# Reshaping a nanobody's interface with thiamine diphosphokinase

The starting design was a nanobody modelled against thiamine diphosphokinase from Lactobacillaceae.

Target: MRVNILAGGPTEFWPDDLFDQPGTWLGADRGAWYLKEAGIEFDLAVGDFDSLSTAEFADLTAHLTDTDVRRFPPEKDFTDTQLAIKTAADLGADEIKVYGATGGRLDHLLANLTFPAMPGFAEIAERVELVDQQNSVTYLLPGEKAVRQISGMKYLGFMPLGIVDNLKILDAKYTLTQPKSRAIMWSSNEFINELVHLSFETGIIVVTQSKDGGS

Starting nanobody: DVQLVESGGGLVQAGGSLRLSCAASGFTFSDYGMYWGRQAPGKGREWVSGITYDGLVKAYASSVKGRFTISRDNAKNTLYLQMNNLKPEDTALYYCARAGYDSKKYSPKDYWGQGTQVTVSS

Here is the predicted structure of the unmutated complex.
């Protein structure tokens, strides 16, 4: 099962093919209202919806059944995006795409990027990809891993989330061997071939693939 | 020692109904989301329906939406699938699964039962 989450971040950072994506749509907070306004069928809406006016919320629910809207006070410790990710995982999603989670406030961006650091989220991190117009963010748990180049992406980045032991990347444009790494962004790497292989023993690696603007 | 035991499968004519049950043990059932999958002969596994740990959010594959209903009883540690208006293409081995990834082993650990066969005659 693939779930697409639309969060409430700025719409100018949406990828051009956002509404051509296969799978089940879930709206997080204002993201649900954006889905409704775009005429996209979605099965689920999650959040407290405090970013919507009373009129906007009434309009949203008039287009959905009660089973399509999950209203409850969000956990104070979870963002609406984190709650949406957890909901998708609880439903049995094995692929979770998150859109609209970048741009705007940097504290929201950092919270979304680092969600696997929250208790109980590390286990599902490899199922999640954050996507915007220029960027893909994925996550790796320890072991022998491979990263496939996304068409059109030029730059490859690696950031340990927490302490990472024995990181080895030997077949990217720039090699990296770190016996012990902390949360340091290793940016501006590139693919030589379609795949880059890496290994590490502990922690989580944040993987970014990016392209320059104006593409 | 996660264990999931499916029951309630069988032979049914097209347009008929079946109710599947999944008895769960070896974990705190009310802490986990659950789902049903199916596998037809010669095909890969297909996700059918999922339900959150508290039973409040449910989702369905487009091929079964409106015909199947997922539910759970956390007091009985049991997951259900009510299947109505069955079609020949619903013929498959149906299995329940515990949602969640065992991150300790860095590979999906199978947390599903042996399955129960559903056969829909035309």
């Amino acid at each position: 099962m693939r779930v697409n989450i639309l969060a409430g971040g700025p719409t100018e950072f949406w990828p051009d093919d956002l509404f051509d994506q296969p799978g089940t749509w879930l709206g997080a907070d204002r993201g649900a209202w954006y889905l409704k306004e775009a005429g996209i069928e979605f099965d689920l809406a999650v959040g407290d919806f405090d970013s919507l006016s009373t009129a906007e919320f009434a309009d949203l629910t008039a287009h959905l059944t009660d089973t399509d809207v999950r209203r409850f006070p969000p956990e104070k410790d979870f963002t609406d995006t984190q709650l949406a990710i957890k909901t998708a995982a609880d439903l049995g999603a094995d692929e979770i795409k998150v859109y609209g989670a970048t741009g705007g406030r940097l504290d929201h961006l950092l919270a979304n990027l680092t969600f696997p650091a929250m208790p109980g989220f590390a286990e599902i991190a490899e199922r999640v990809e954050l996507v915007d117009q220029q960027n893909s963010v994925t996550y790796l748990l320890p072991g022998e891993k491979a990263v496939r180049q996304i068409s059109g992406m030029k730059y490859l980045g690696f950031m340990p989330l927490g302490i990472v032991d024995n990181l080895k990347i030997l077949d990217a444009k720039y090699t990296l061997t770190q016996p012990k790494s902390r949360a340091i962004m290793w940016s501006s790497n590139e693919f030589i071939n379609e795949l880059v292989h890496l290994s590490f023993e502990t922690g989580i690696i944040v993987v970014t693939q990016s392209k320059d603007g104006g593409s | 020692d996660v264990q999931l035991v499916e029951s309630g499968g069988g032979l049914v004519q097209a347009g008929g109904s079946l109710r599947l049950s999944c008895a769960a043990s070896g974990f705190t059932f009310s802490d986990y989301g659950m789902y049903w999958g199916r596998q037809a002969p010669g095909k890969g596994r297909e996700w059918v329906s999922g339900i959150t740990y508290d039973g409040l959010v449910k989702a369905y594959a487009s091929s079964v939406k409106g015909r199947f209903t997922i539910s759970r009883d956390n007091a009985k540690n049991t997951l259900y699938l009510q299947m109505n208006n069955l079609k020949p293409e619903d013929t498959a081995l149906y299995y329940c699964a515990r949602a969640g990834y065992d991150s300790k082993k860095y590979s999906p650990k199978d947390y599903w039962g042996q399955g129960t066969q559903v056969t829909v005659s035309s």

Residues are numbered sequentially along each chain, not by an antibody scheme. The nanobody's Y35, W47, T52, A59 and A99 gathered around the target's D90, L91 and G92, where a helix ends. In CDR2, D54 and V57 met target R70, while CDR3 reached across to target E123, R127, L141 and P142.

Nothing here was measured at the bench; both the structures and the outcomes were computed. Each step mutated the best design so far, called the parent sequence.

## Along CDR2

The first step combined I51H and L56E. Binder I51 had only grazed target D90 and L91, and L56 had brushed target R70. One would expect this variant to bind more weakly than the parent sequence, and it was dropped. It had no reliable pose, though a polar side chain at 51, usually an inward-facing position, may have unsettled CDR2.

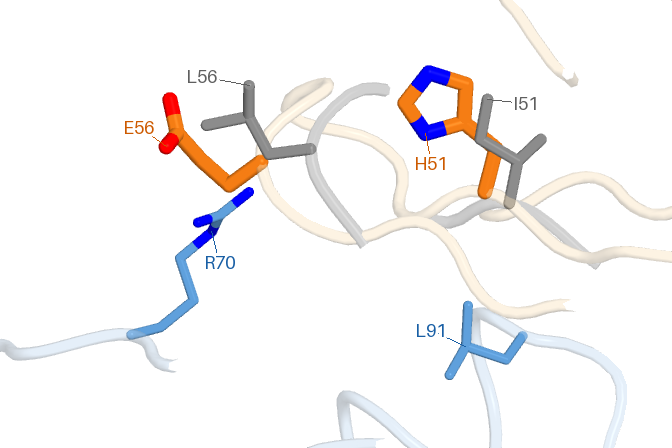
I51H and L56E near target R70 and L91, with old side chains in gray, new ones in orange and target residues in blue. Throughout, dashed lines are the polar contacts of just the one model drawn; the text counts only contacts that most of the models share.

Next came L56Y and A59L, the latter replacing an alanine that rested on target L91. The predicted effect was about neutral, so the parent sequence stayed. Binder L59 kept that contact and added target D43, while Y56 found no steady partner. A leucine beside a charged aspartate probably offered little.

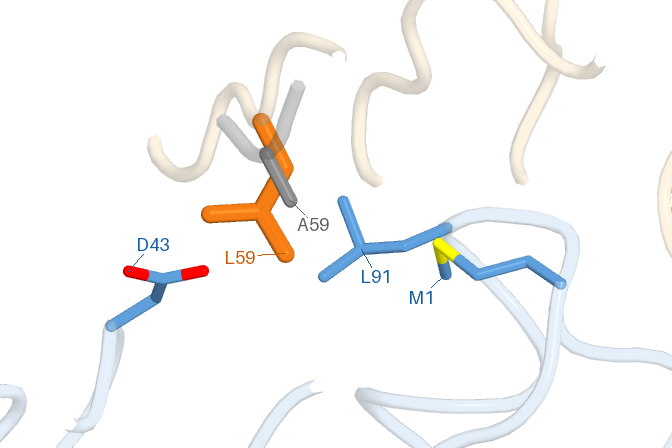
A59L beside target M1, D43 and L91.

## CDR3 and its CDR1 neighbours

The third step paired A99W with Y106R. The alanine had touched target D90, and the tyrosine had lain against target L141 and P142. The computed verdict was a large improvement, and both mutations entered the parent sequence.

Binder W99 packed against target A89, E123 and I124 and hydrogen-bonded to D90. Binder R106 lay along target P142 and G143, its backbone bonding to K145. Elsewhere, the backbones of binder G33 and M34 gained hydrogen bonds to target D90, and target L91 traded contact with binder T52 and V57 for Y35. The large ring plausibly filled space between two helical segments and helped seat CDR1, although the credit belongs to the pair.

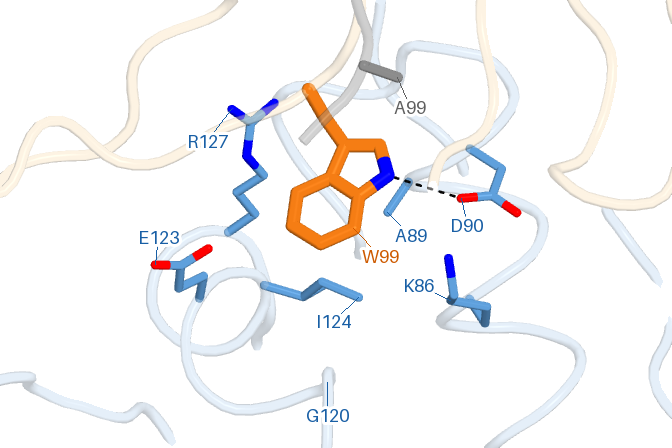
A99W among target A89, D90, E123 and I124.

G100E and Y101W followed. The glycine's backbone had bonded to target R127, and the tyrosine now contacted target E123, E126 and L141, with a hydrogen bond to K145. With these mutations, the target was predicted to be held far more weakly, and no convincing pose emerged. Glutamate may have strained the loop, or tryptophan may have fitted the tyrosine's site poorly.

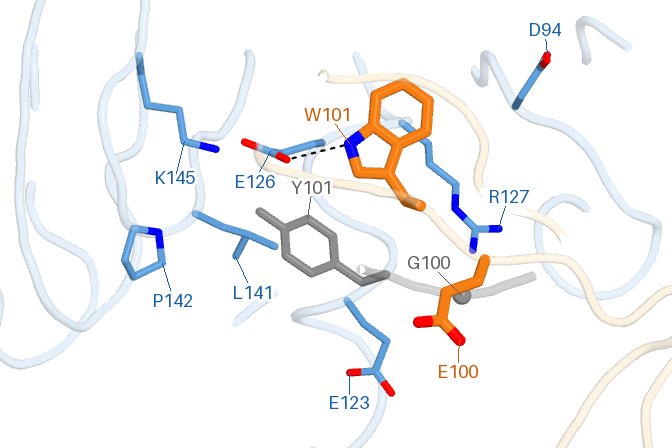
G100E and Y101W near target E123, E126, R127 and K145.

G33A and R106Q changed two residues whose backbones bonded to the target, at D90 and K145 respectively. The nanobody carrying them fell far short of the parent sequence in predicted binding. Its placement was uncertain, but even a methyl group at 33 might have crowded the close approach to target D90.

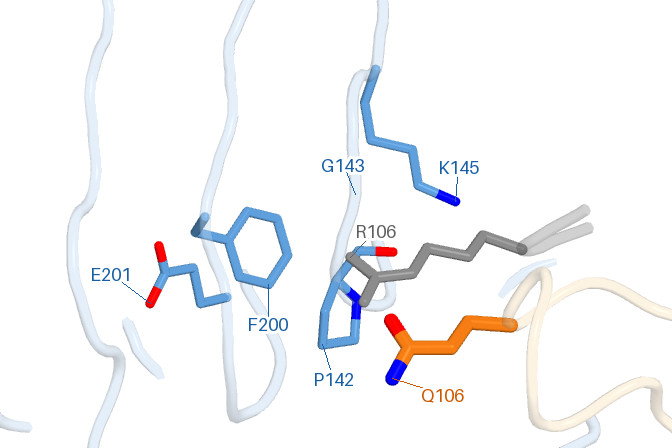
R106Q beside target P142, G143 and K145.

Y32L and P108N replaced a tyrosine that skimmed target D90 and E123 and a proline that rested on target E126 and R127. Predicted affinity went sharply down. Binder L32 made no lasting contact, N108 only brushed the surface, and T52 lost its contact with target T87. The proline ring may have supplied both packing and a stiffer CDR3.

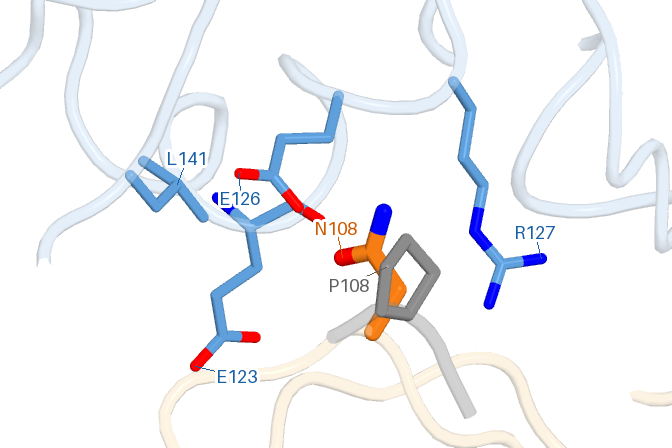
P108N near target E123, E126 and R127.

Y32R changed the same lightly engaged tyrosine, while Y101H altered the ring spanning target E123, E126, L141 and K145. One would expect much weaker binding from this variant. Binder R32 formed a salt bridge with target E123, and W99 added packing against target D90, but H101 lost target E126 and K145. The new charge pair apparently could not make up for the tyrosines it came at the cost of.

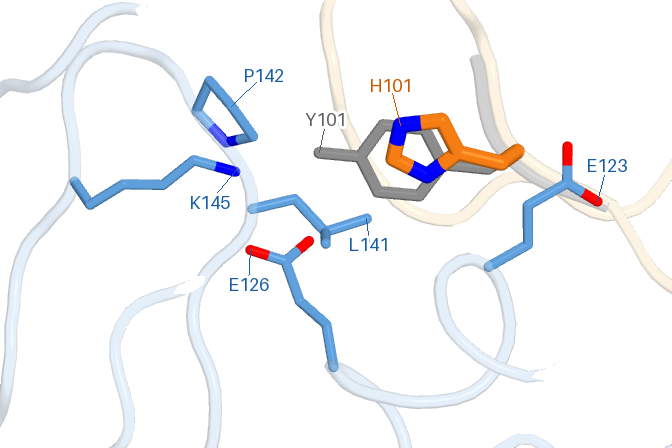
Y101H among target E123, E126, L141 and K145.

G33S and Y101W revisited the glycine bonded to target D90 and the tyrosine bonded to target K145. The prediction was strongly unfavorable, with no dependable pose. Both mutations added bulk, and tryptophan also removed the tyrosine hydroxyl, so either could have been responsible.

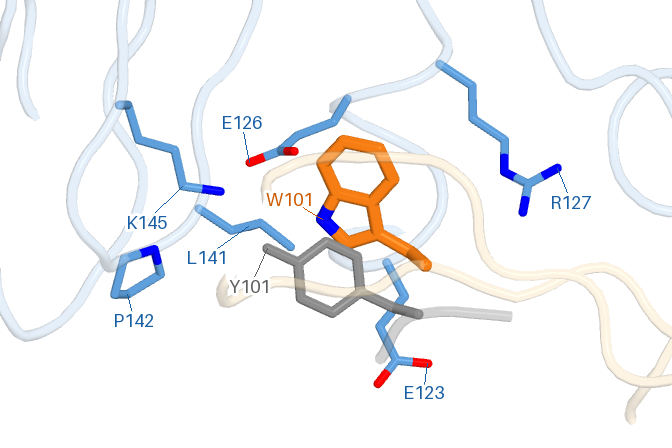
Y101W, laid onto the parent's pose, near target E123, E126, L141 and K145.

## Around the target's L91, R127 and P142

G50A and P108R changed a CDR2 glycine lying just within reach of target L91 and the proline against target E126 and R127. The modelled verdict was severe impairment, and the nanobody could not be placed with confidence. An arginine beside target R127 might have been repelled, or position 50 might have lacked room for a side chain.

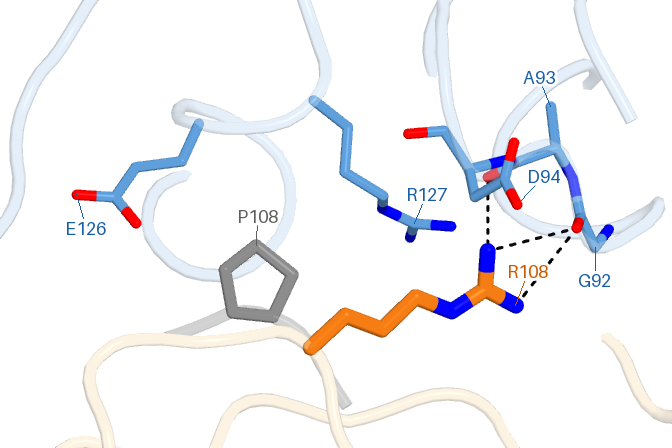
P108R near target D94, E126 and R127.

Y32H, at the fringe of target D90 and E123, came with R106Y, which restored the original tyrosine beside target P142 and G143. Had they been adopted, the predicted hold on the target would have weakened. Binder Y106 kept the arginine's contacts, including the backbone bond to target K145, while H32 had no stable partner. These small contact changes did not clearly explain the loss.

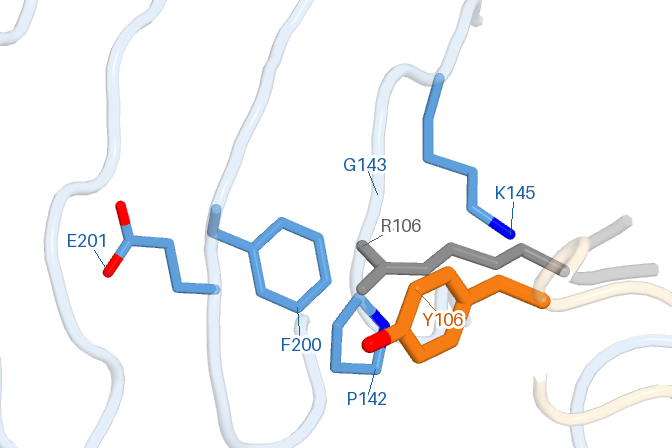
R106Y beside target P142, G143 and K145.

T52L and L56E returned to CDR2. The threonine had packed against target T87 and D90; the leucine by now touched target P73 and bonded through its backbone to R70. This variant greatly underperformed the parent sequence in the prediction and had no trustworthy pose. Leucine may have been too bulky and greasy beside target D90, though L56E had also been part of an earlier loss.

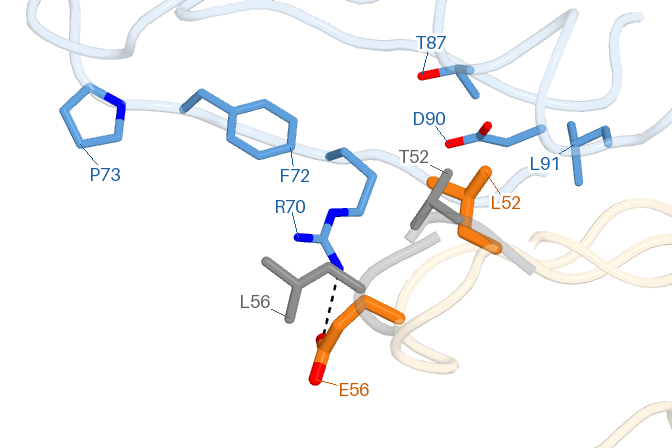
T52L and L56E near target R70, P73, T87 and D90.

## Between the target's D90 and E123 helices

W99N replaced the ring lodged against target A89, E123 and I124, and S107D changed a serine that grazed target E126. Computed affinity dropped steeply, leaving no clear pose. Asparagine probably could not fill the ring's space, and aspartate may have been repelled by the target's glutamate.

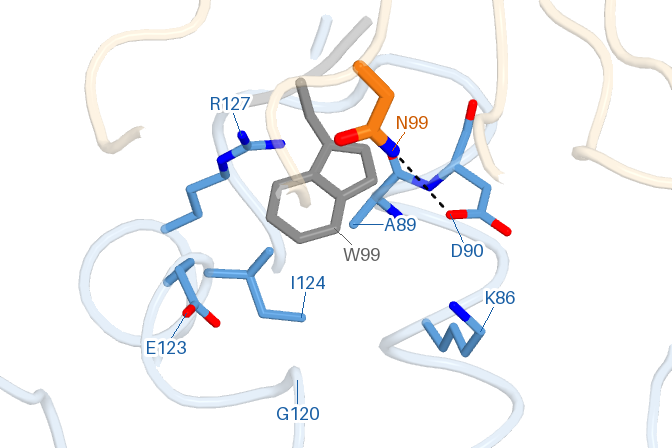
W99N among target A89, D90, E123 and I124.

Y101H, at the tyrosine bonded to target K145, was then paired with D110H, at an aspartate that formed a salt bridge with target R127. One would expect this variant to bind far less tightly. Binder H101 again lost target E126 and K145, and H110 exchanged the salt bridge for a hydrogen bond to target D94. Binder W99 gained target R127 but lost A89, while binder G33 and T52 let go of target D90 and T87 respectively. The disturbance seemed to spread across the interface.

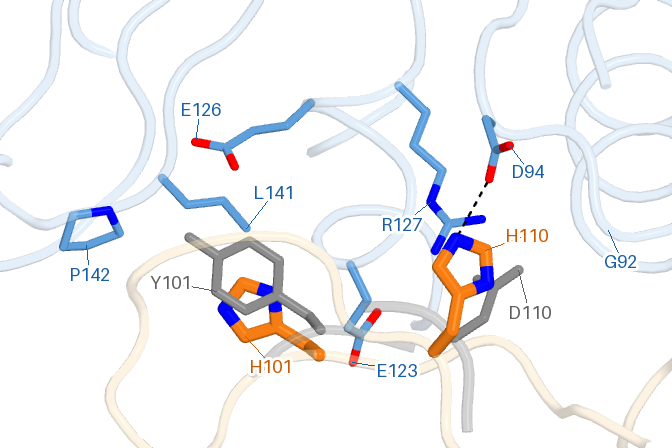
Y101H and D110H near target D94, E123, E126 and R127.

Y32K and G50W altered residues with only glancing contacts, the first with target D90 and E123, the second with L91. The computed effect was highly unfavorable, and no pose was reliable. A tryptophan in a glycine's space could easily have collided with the end of the target helix.

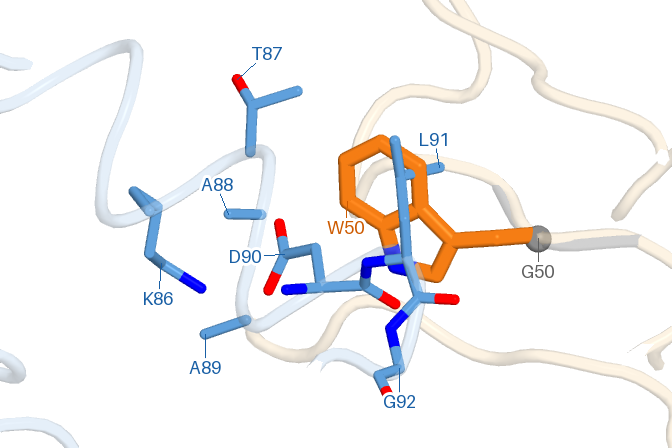
G50W, laid onto the parent's pose, near target D90, L91 and G92.

T52N and W99F changed the threonine against target T87 and D90, and the tryptophan that bonded to D90 while touching A89, E123 and I124. The predicted verdict was an improvement, and both mutations joined the parent sequence.

Binder N52 packed against target D90. Binder F99 gave up the hydrogen bond but lay against target A89, D90, E123 and I124. Target E123 also gained a hydrogen bond and packing from binder Y32, plus a salt bridge from binder R98. Aromatic bulk at 99 therefore seemed to matter more than the hydrogen bond, and a smaller ring may have let its neighbours close in, though neither mutation was tested alone.

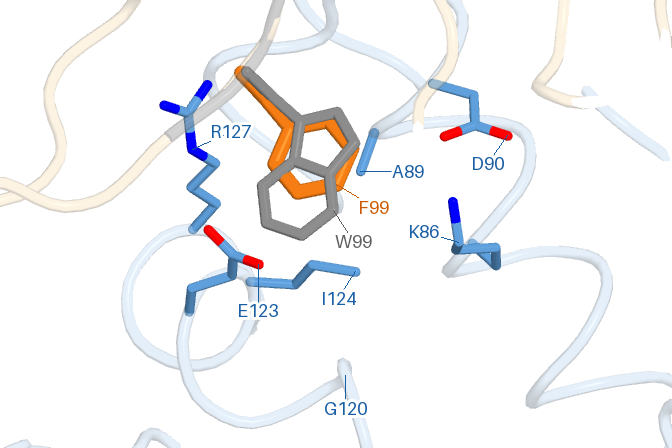
W99F among target A89, D90, E123 and I124.

## The loops facing target E123, R127 and K145

Y32F and G100L changed the tyrosine now bonded to target E123 and the glycine bonded to target R127. With both in place, the modelled hold on the target was far weaker, and the pose was uncertain. Losing the hydroxyl could have broken the first bond, while leucine could have distorted the backbone making the second.

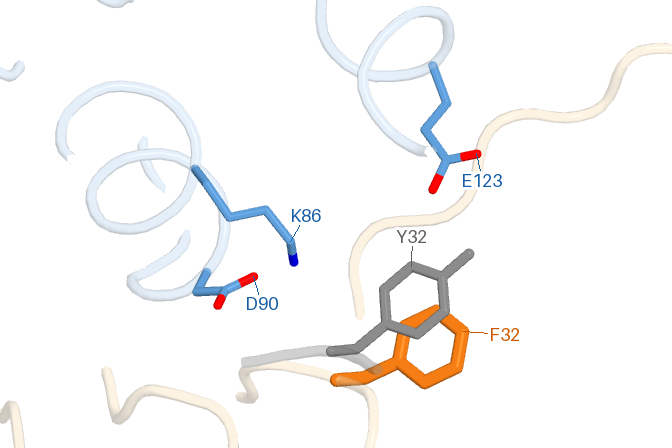
Y32F near target K86, D90 and E123.

G100E changed that glycine again, alongside R106G at the arginine lying on target P142 and G143. The variant trailed far behind the parent sequence in predicted binding and found no settled pose. Adding a side chain at 100 and removing one at 106 may both have disrupted the shape of CDR3.

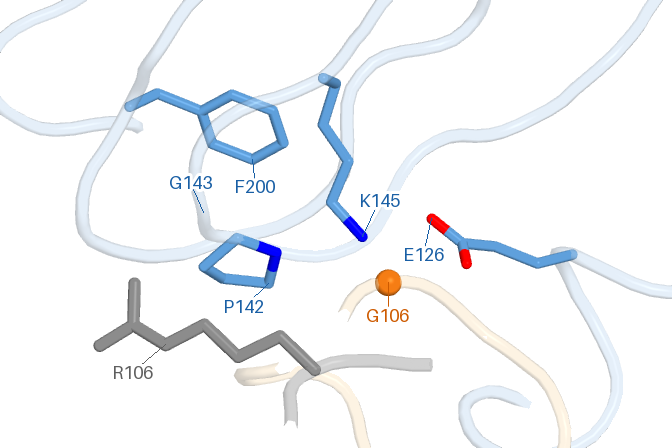
R106G beside target P142, G143 and K145.

R106N and P108F replaced the same arginine and the proline resting on target E126 and R127. Predicted affinity fell a long way. With no credible pose the cause remained open, but phenylalanine, like asparagine and arginine before it, could not have restrained the backbone at 108 as proline did.

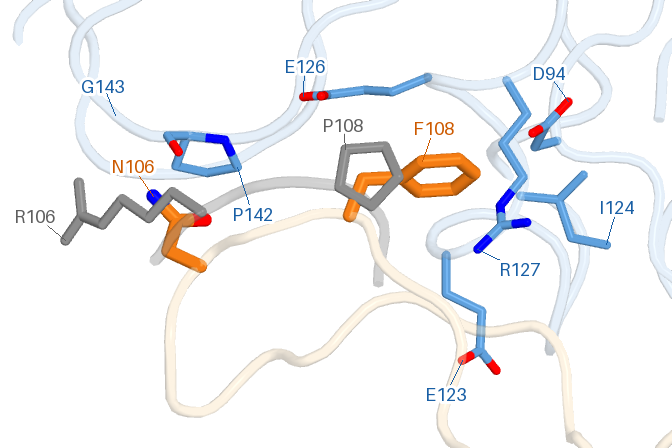
R106N and P108F, laid onto the parent's pose, near target E126, R127, P142 and G143.

## What this target wants from a binder

The best design carried T52N, A99F and Y106R. It had a confidently modelled interface and was predicted to bind far better than the starting nanobody.

Final nanobody: DVQLVESGGGLVQAGGSLRLSCAASGFTFSDYGMYWGRQAPGKGREWVSGINYDGLVKAYASSVKGRFTISRDNAKNTLYLQMNNLKPEDTALYYCARFGYDSKKRSPKDYWGQGTQVTVSS

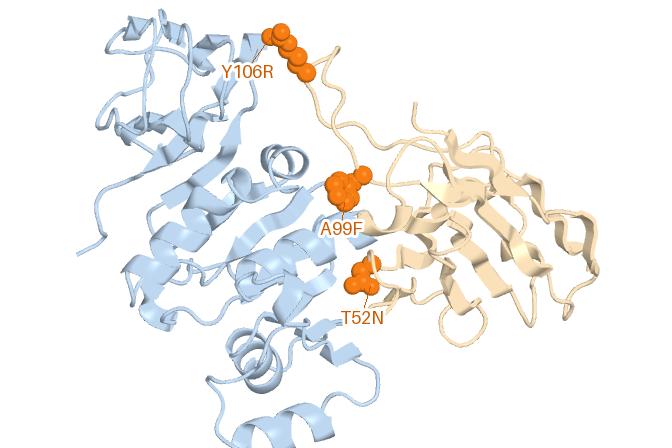
The final complex, with the target in pale blue, the nanobody in pale orange and side chains that differ from the start as orange spheres.

The predictions favored a binder that closely surrounded target D90, using backbone hydrogen bonds from G33, M34 and Y53 and a compact polar side chain at 52. Next to it, binder Y35, W47 and A59 covered target L91. The best designs placed an aromatic ring at binder 99, bridging target A89 and D90 to E123 and I124, with phenylalanine preferred when paired with N52.

On the neighbouring charged patch, the predictions favored tyrosines at binder 32 and 101, able both to pack and to hydrogen-bond, along with salt bridges from binder R98 to target E123 and from binder D110 to target R127. Arginine was the favored residue at binder 106, although tyrosine made similar contacts.

They disfavored adding side chains at binder G33, G50 or G100, replacing P108 or Y101, and putting a small polar residue at 99. Because every step changed two residues, these preferences are inferences from pairs. Together they point to filling the space between the target's helical segments while keeping the glycines and proline that probably let the nanobody fit so closely.